A largely helical protein surface poses a mixed chemical problem. Its nonpolar side chains favor burial, while the charged and polar groups between them need new partners if a binder displaces their water. Here the surface belongs to a HEPN domain-containing protein, and the binder is a nanobody. Nothing was measured: all structures and outcomes come from a structure prediction model.

Target sequence: MPIVKAKSEENIIAANLLVDNGKLASSIHCLYYSCFQLSKYVLAHYEGFSYDIQDRETKSVDSHFYISSHISDKLSQKNRFYGIDYNTYHSTLKMLRKRADYSNEEITDRDVARAKDNAEKLNKLLTEKYGIL

Starting nanobody: EVQLVESGGGLVQPGGSLRLSCTTSTSIFRFFDMGWYRQAPGKQRELVASIGPFGSTFYADSMKGRFTISRDNARNTVFLEMNNLTTEDTAVYYCNALGVDDEGRLLDYWGQGTQVTVSS

Co-folded model of the target and the binder:
């Protein structure tokens, strides 16, 4: 199993453990990075953006923007609404992660449920459209 | 507010060619998935082609090989080159911009359309 995909799966497990222990903000952090790592994995193993290419290309641009933009672009090549769906899930997760990581606002169970829903949808979109088990 | 302005439509003979343009007023054009739709009289609007922010294209099966979508991010313009036109291509052609804001909300903008008429 590629290490980046294994780290993505580990972050899902960590998110569930954090929710079970009332650590809601940290759970959203893990959900976001799980999806980010899965997106990196898909680009590297299915779209020709090796990890070395990703590292070089993100020295001068934000890596989150680079990864999400390229994966959504490749999904749009299959169907424009797959790219839109990816961007919807990613932008929602990114907003929730920014609140969880940086804001002086309490993170609620509703915020976690929304993050989990979007992470599941993003994961399902990538695994189904690329045939990942 | 995003405004999309189509141009390049008109009357053309069968076998002819047209180039449609769609220009937008927004500096965020480069982030949109841009599309061309068409609607013939009495028919539902249908996607013709779309182009993502990084240039990935999609074409409806019936347009494959005859139509080419392209974009010029410096000019905030998307193009549709239509070749070997037939009377079945007669329709109003609409420019569409799809995006998602930083809160995950859909942004969906339409032009007013440009008429393409293919007639002998």
């Amino acid at each position: 199993m590629p290490i980046v995909k294994a780290k993505s799966e580990e972050n899902i497990i960590a998110a569930n453990l954090l929710v079970d222990n009332g650590k809601l903000a940290s759970s959203i952090h893990c959900l976001y990075y799980s999806c980010f790592q899965l997106s990196k994995y898909v680009l590297a193993h299915y779209e020709g953006f090796s990890y070395d290419i990703q590292d070089r290309e993100t020295k001068s641009v934000d890596s989150h923007f680079y990864i999400s933009s390229h994966i959504s672009d490749k999904l749009s090549q299959k169907n424009r609404f797959y790219g839109i769906d990816y961007n919807t899930y990613h932008s929602t997760l990114k907003m929730l992660r920014k609140r969880a990581d940086y804001s002086n606002e309490e993170i609620t169970d509703r915020d976690v449920a929304r993050a989990k829903d979007n992470a599941e949808k993003l994961n399902k979109l990538l695994t189904e459209k690329y045939g990942i088990l | 507010e995003v405004q999309l302005v189509e141009s390049g439509g008109g009357l053309v003979q069968p076998g002819g060619s047209l180039r449609l343009s769609c220009t937008t007023s927004t500096s965020i054009f480069r982030f949109f998935d841009m599309g061309w739709y068409r609607q013939a009289p009495g028919k539902q609007r249908e996607l013709v082609a779309s182009i993502g922010p990084f240039g990935s294209t999609f074409y409806a099966d019936s347009m494959k090989g005859r139509f080419t979508i392209s974009r010029d991010n410096a000019r905030n313009t998307v193009f549709l080159e239509m070749n070997n036109l037939t009377t079945e291509d007669t329709a109003v052609y609409y420019c569409n911009a799809l995006g998602v804001d930083d809160e995950g909300r859909l942004l969906d903008y339409w032009g007013q359309g440009t008429q393409v008429t293919v007639s002998s």

Residues are numbered sequentially along each chain, without an antibody numbering scheme. In the starting model, nanobody D33 forms a salt bridge with target R80, which also accepts the close approach of L47 and S50 and hydrogen-bonds to Y37 and N96, all from the nanobody. CDR2 lies against target S69, H70, D73 and Q77, while CDR3 covers F81, I84, N87 and T88. Every mutation is made in the nanobody, and each variant is compared with its parent, the best design so far.

## Variant 1: G55F

With G55F in CDR2, predicted binding moves neither up nor down. The phenyl ring, like the glycine, only grazes target D73. Neighboring F54 gains packing on target F65 but loses its backbone hydrogen bond to D73, and nanobody D101 loses its bond to target S91. The added bulk finds little to bury, and the parent stays.

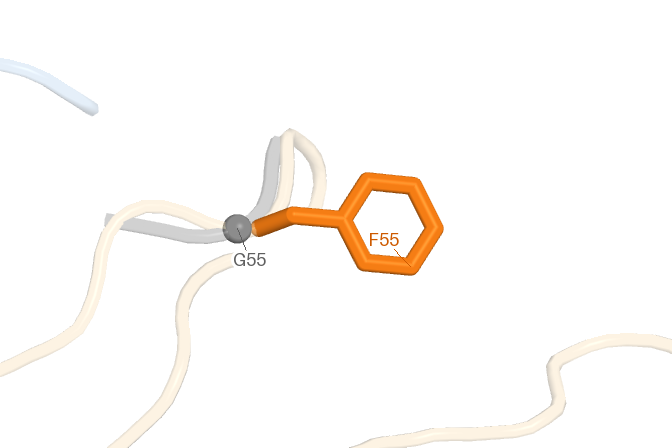
G55F, with no target residue near enough to draw; close-ups show the old side chain in gray, the new in orange and target residues in blue. Dashes in these pictures mark polar contacts in a single prediction; some don't hold up in repeat predictions, and the text doesn't count them.

## Variant 2: D101G

Relative to the parent, D101G in CDR3 makes a poorer predicted binder. The backbone hydrogen bond to target S91 survives, and nanobody E103 and G104 even gain contacts with target M95 and S91, respectively. The contacts do not explain the decline, though glycine may make the loop too flexible. D101 is retained.

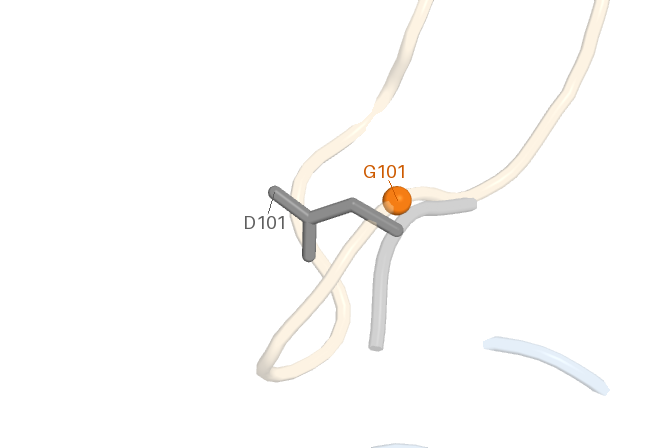
D101G, with no target residue close enough to show.

## Variant 3: P53R and F58Q

After P53R and F58Q, both in CDR2, the modelled interface is plausibly more stable. P53 only brushed target D73, whereas the long arginine side chain lies against target F65. F58 skimmed target S76, Q77 and K78, whereas glutamine hydrogen-bonds to the backbone of K78 and R80. An amide can satisfy exposed backbone groups as a phenyl ring cannot.

Nanobody S56 loses packing on target D73, and D101 loses its bond to target S91. Neither mutation can be credited alone, and the pair becomes the new parent.

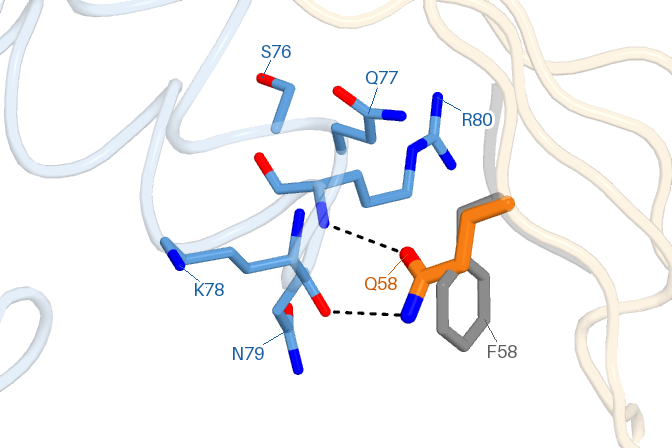
F58Q beside target S76, Q77, K78, N79 and R80.

## Variant 4: L106W

Bearing L106W in CDR3, the nanobody is predicted to bind far less strongly. Leucine makes slight contact with target I84, but with tryptophan the model cannot place the nanobody reliably. The indole may be too large for this edge of the interface. The parent is kept.

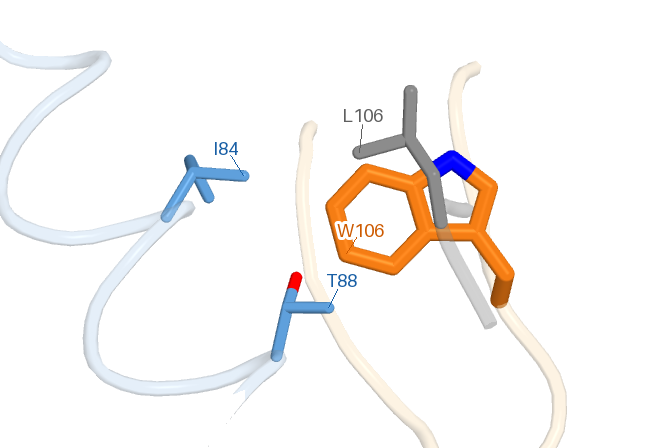
L106W laid onto the parent's pose, near target I84 and T88.

## Variant 5: N96T

N96T, at the base of CDR3, seems to hurt predicted binding severely. Asparagine hydrogen-bonds to target R80, and the threonine variant has no dependable binding geometry. Threonine is polar too, but shorter and branched near the backbone, so it probably cannot present an oxygen where the arginine needs one. N96 stays.

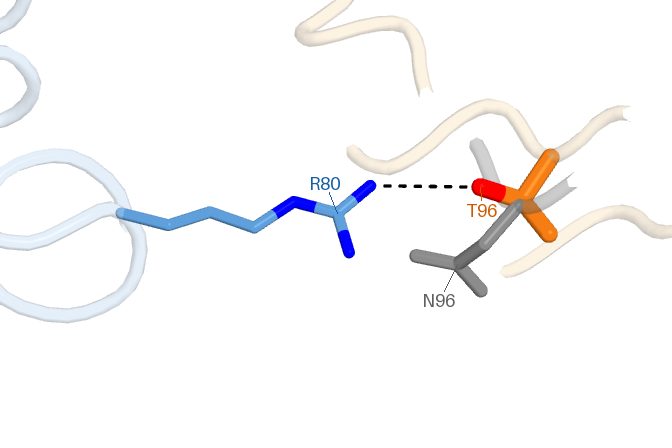
N96T and target R80.

## Variant 6: L106I

According to the model, L106I leaves binding about where it was. Isoleucine turns this CDR3 position's slight contact with target I84 into packing, and nanobody D101 regains its backbone bond to target S91, without a clear benefit. Taken with L106W, this suggests room for a change of shape but not for much more volume. The parent is unchanged.

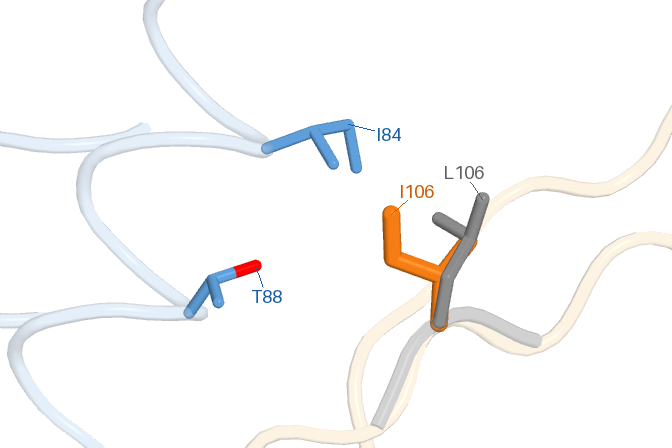
L106I near target I84 and T88.

## Variant 7: G52L

G52L in CDR2 makes a much poorer predicted binder than the parent. Glycine sits just within reach of target D73, and leucine leaves the complex without a trustworthy pose. With no contacts to compare, the cause is uncertain; this parent may struggle to accommodate the side chain. The mutation is dropped.

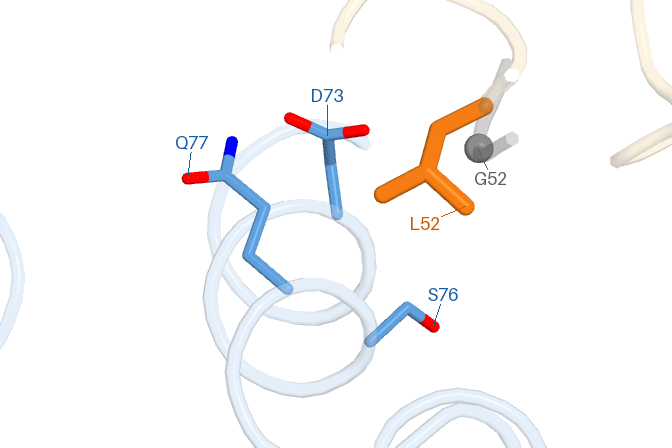
G52L beside target D73, S76 and Q77.

## Variant 8: G35R

After G35R in CDR1, the modelled interface is plausibly less stable. Glycine lies at the fringe of target R80. Arginine finds no consistent partner, and the nanobody docks differently. A long, positive side chain could both crowd and repel R80, so the shift is chemically reasonable. G35 is retained.

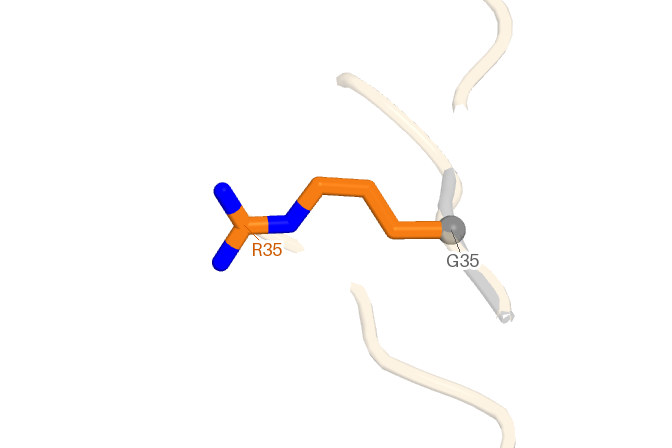
G35R, with the parent laid onto the new pose and no target residue near enough to draw.

## Variant 9: F54W

Bearing F54W in CDR2, the nanobody is expected to bind more strongly. Tryptophan preserves the phenylalanine's packing on target S69, H70 and D73 and its backbone bond to D73, then adds a hydrogen bond to S69. Nanobody S56 also recovers its packing on D73. An indole offers a broad face and an NH donor, which probably suits this partly polar patch. This variant becomes the parent.

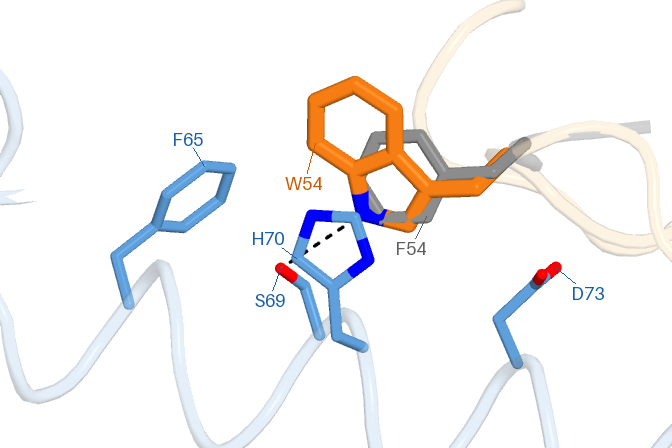
F54W among target F65, S69, H70 and D73.

## Variant 10: G35Y

G35Y in CDR1 appears very damaging to predicted binding. Where glycine just reached target R80, tyrosine leaves the model unable to settle on a complex. Since a neutral side chain also fares badly, charge cannot be the whole explanation at this position. Glycine probably leaves space that R80 needs, and it stays.

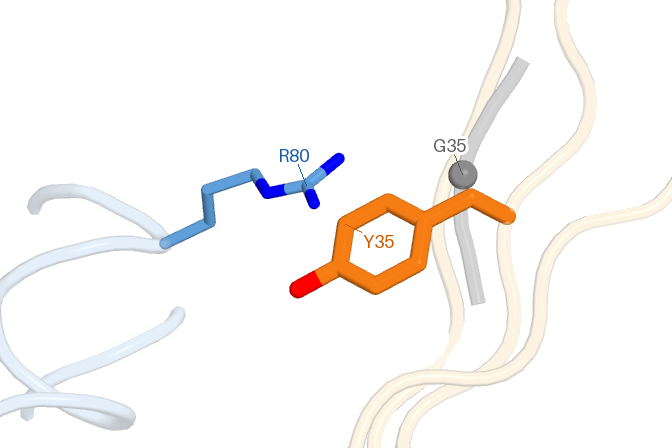
G35Y next to target R80.

## Variant 11: T57V

Computed binding neither rises nor falls appreciably with T57V in CDR2. Valine keeps threonine's shape while replacing its hydroxyl with a methyl group, and both barely reach target Q77. The hydroxyl seems to contribute little to the interface. The parent stands.

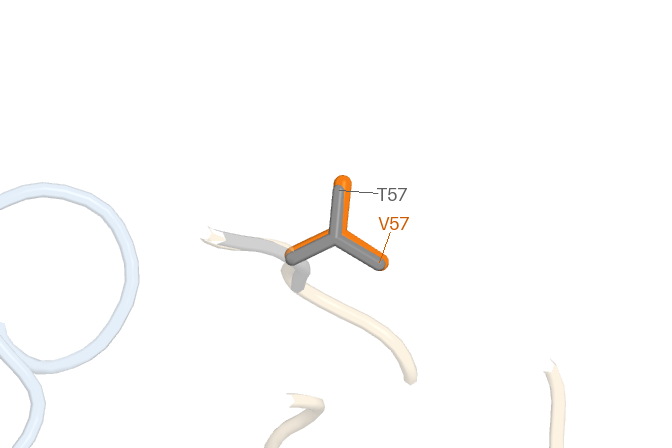
T57V, with no target residue within drawing range.

## Variant 12: F32N

Relative to the parent, F32N in CDR1 makes a better predicted binder. Phenylalanine had no persistent contact with the target. Asparagine packs against target I84 and N87 and hydrogen-bonds to N87 and the backbone of G83. A compact amide that both donates and accepts seems well matched to the helix here, where glycine leaves the backbone accessible.

Nanobody F29 also gains packing on target F65, while D33 loses its backbone bond to target R80 and R53 loses packing on target S69. F32N is carried forward.

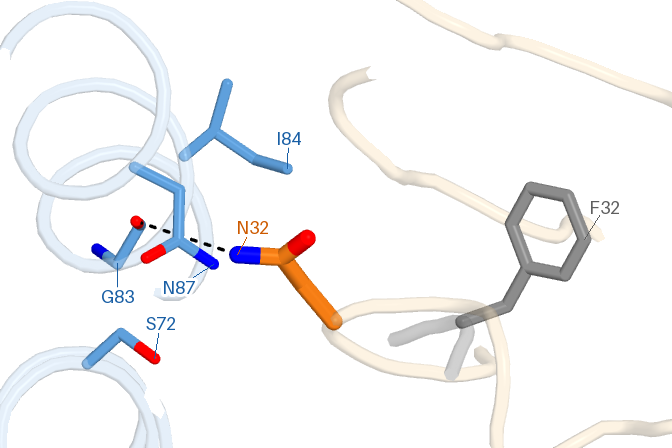
F32N with target S72, G83, I84 and N87.

## Variant 13: G52L

With G52L in the current parent, the modelled interface is plausibly as stable as before. Leucine packs on target D73 and S76, which glycine only skirted. Nanobody S56 trades its hydrogen bonds to target D73 for bonding to Q77, R53 regains packing on target S69, and N32 loses packing on target N87.

The same mutation was severely harmful before F54W and F32N were present, so its effect appears to depend on the surrounding design. Even here it brings no net gain, and G52 is kept.

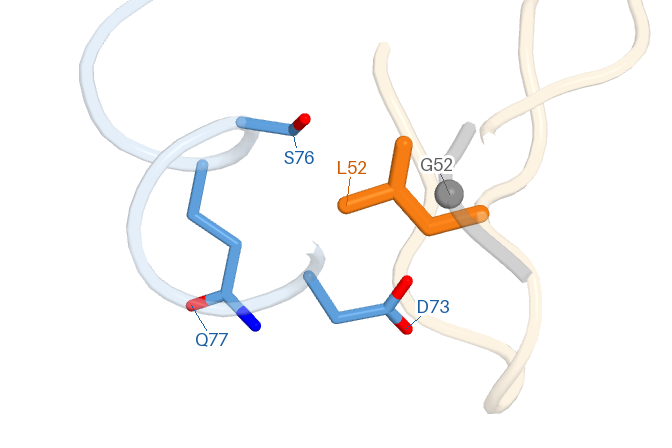
G52L in the current parent, beside target D73, S76 and Q77.

## Variant 14: V100Y

Bearing V100Y in CDR3, the nanobody is predicted to bind much less strongly. Valine packs on target I84, N87 and T88. Tyrosine keeps the N87 and T88 contacts but exchanges packing on I84 for a hydrogen bond to its backbone.

Although nanobody R53 gains packing on target S69, N32 loses its hold on target G83 and I84, and Q58 loses its bond to the target R80 backbone. The larger residue may disturb the fit of nearby N32. The parent remains.

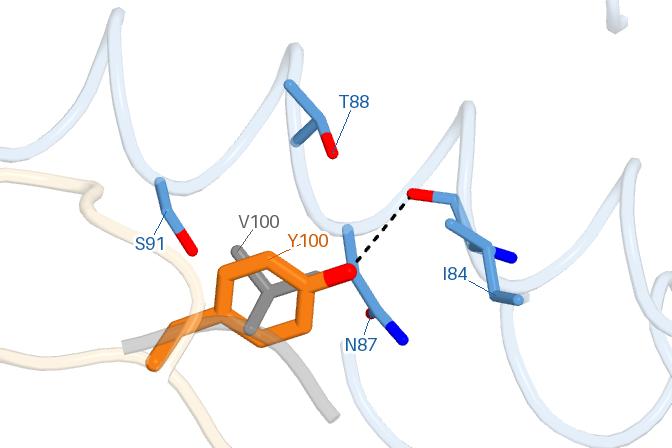
V100Y against target I84, N87, T88 and S91.

## Variant 15: Q58Y and V100Q

Together, Q58Y in CDR2 and V100Q in CDR3 seem to hurt predicted binding. Tyrosine gives up the glutamine's bond to the target R80 backbone and only brushes target Q77. Q100 still packs on target I84 and hydrogen-bonds to its backbone, N87 and T88, while nanobody L106 gains packing on I84.

However, nanobody N32 loses its contacts with target G83 and N87. As with V100Y, a longer residue at 100 may compete with N32, but the two mutations' effects cannot be separated. Neither is kept.

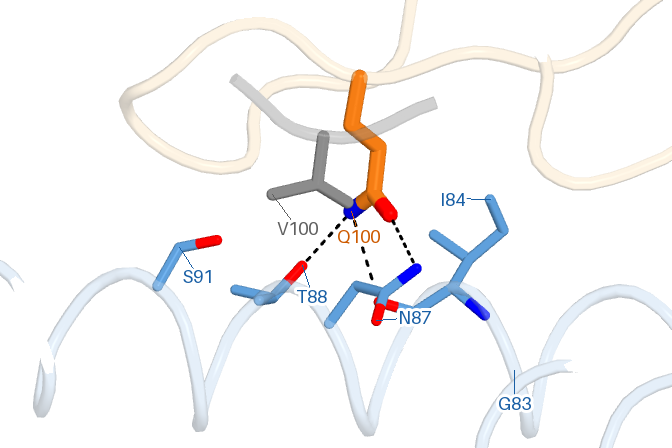
V100Q with target G83, I84, N87, T88 and S91.

## Variant 16: N32G and S50T

With N32G in CDR1 and S50T in CDR2, computed binding falls sharply. Glycine forfeits the asparagine's hydrogen bonds and packing around target G83, I84 and N87, leaving only a faint contact with N87. Threonine packs on target R80, which serine only grazes in this parent, but nanobody Q58 loses its bond to the R80 backbone. Removing the amide is a likely cost, though crowding by T50 could also contribute. The parent is retained.

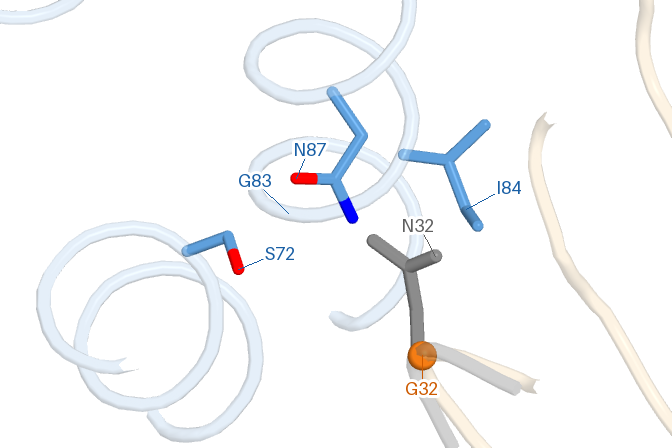
N32G near target S72, G83, I84 and N87.

## Variant 17: W54L

W54L in CDR2 makes a poorer predicted binder than the parent. Leucine keeps the packing on target S69, H70 and D73 and the backbone bond to D73, but loses the hydrogen bond to S69. Nanobody R53 also comes off target F65. Since tryptophan outperforms both phenylalanine and leucine, its donor and larger surface probably matter. W54 stays.

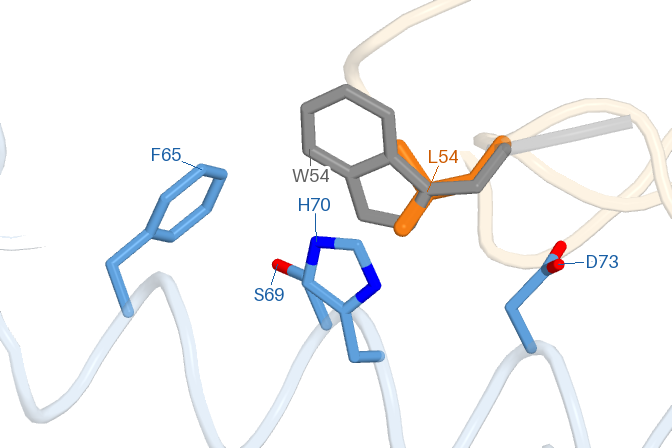
W54L among target F65, S69, H70 and D73.

## What the target asks of a binder

The best design is variant 12, carrying F32N, P53R, F54W and F58Q. Its interface is modelled with confidence, and its predicted binding is far better than that of the starting nanobody.

Final sequence: EVQLVESGGGLVQPGGSLRLSCTTSTSIFRFNDMGWYRQAPGKQRELVASIGRWGSTQYADSMKGRFTISRDNARNTVFLEMNNLTTEDTAVYYCNALGVDDEGRLLDYWGQGTQVTVSS

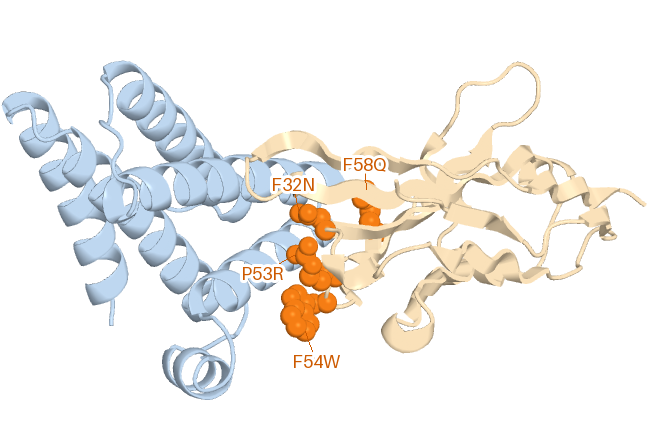
The final complex, with the target in pale blue, the nanobody in pale orange and the side chains that differ from the start as orange spheres.

The predictions favor a close-fitting pocket for target R80. Nanobody D33 supplies the opposite charge, Y37 and N96 provide hydrogen bonds, L47 and L98 pack against it, and G35 appears to leave it room. Q58 reaches its backbone, though that glutamine's benefit was never isolated.

Around target S69, H70 and D73, they favor a large aromatic donor at nanobody position 54, supported by the hydrogen bonds of S56, with F29 and R53 covering target F65. Along target G83, I84, N87 and T88, they favor a small amide at position 32 beside compact hydrophobic residues, L98 and V100.

The predictions discourage bulk at nanobody positions 35, 100 and 106, threonine at 96 and glycine at 101. Leucine at 52 is at best neutral, and the substitutions tried at 55 and 57 add nothing. Throughout, a new contact should be weighed against the neighboring contacts it displaces.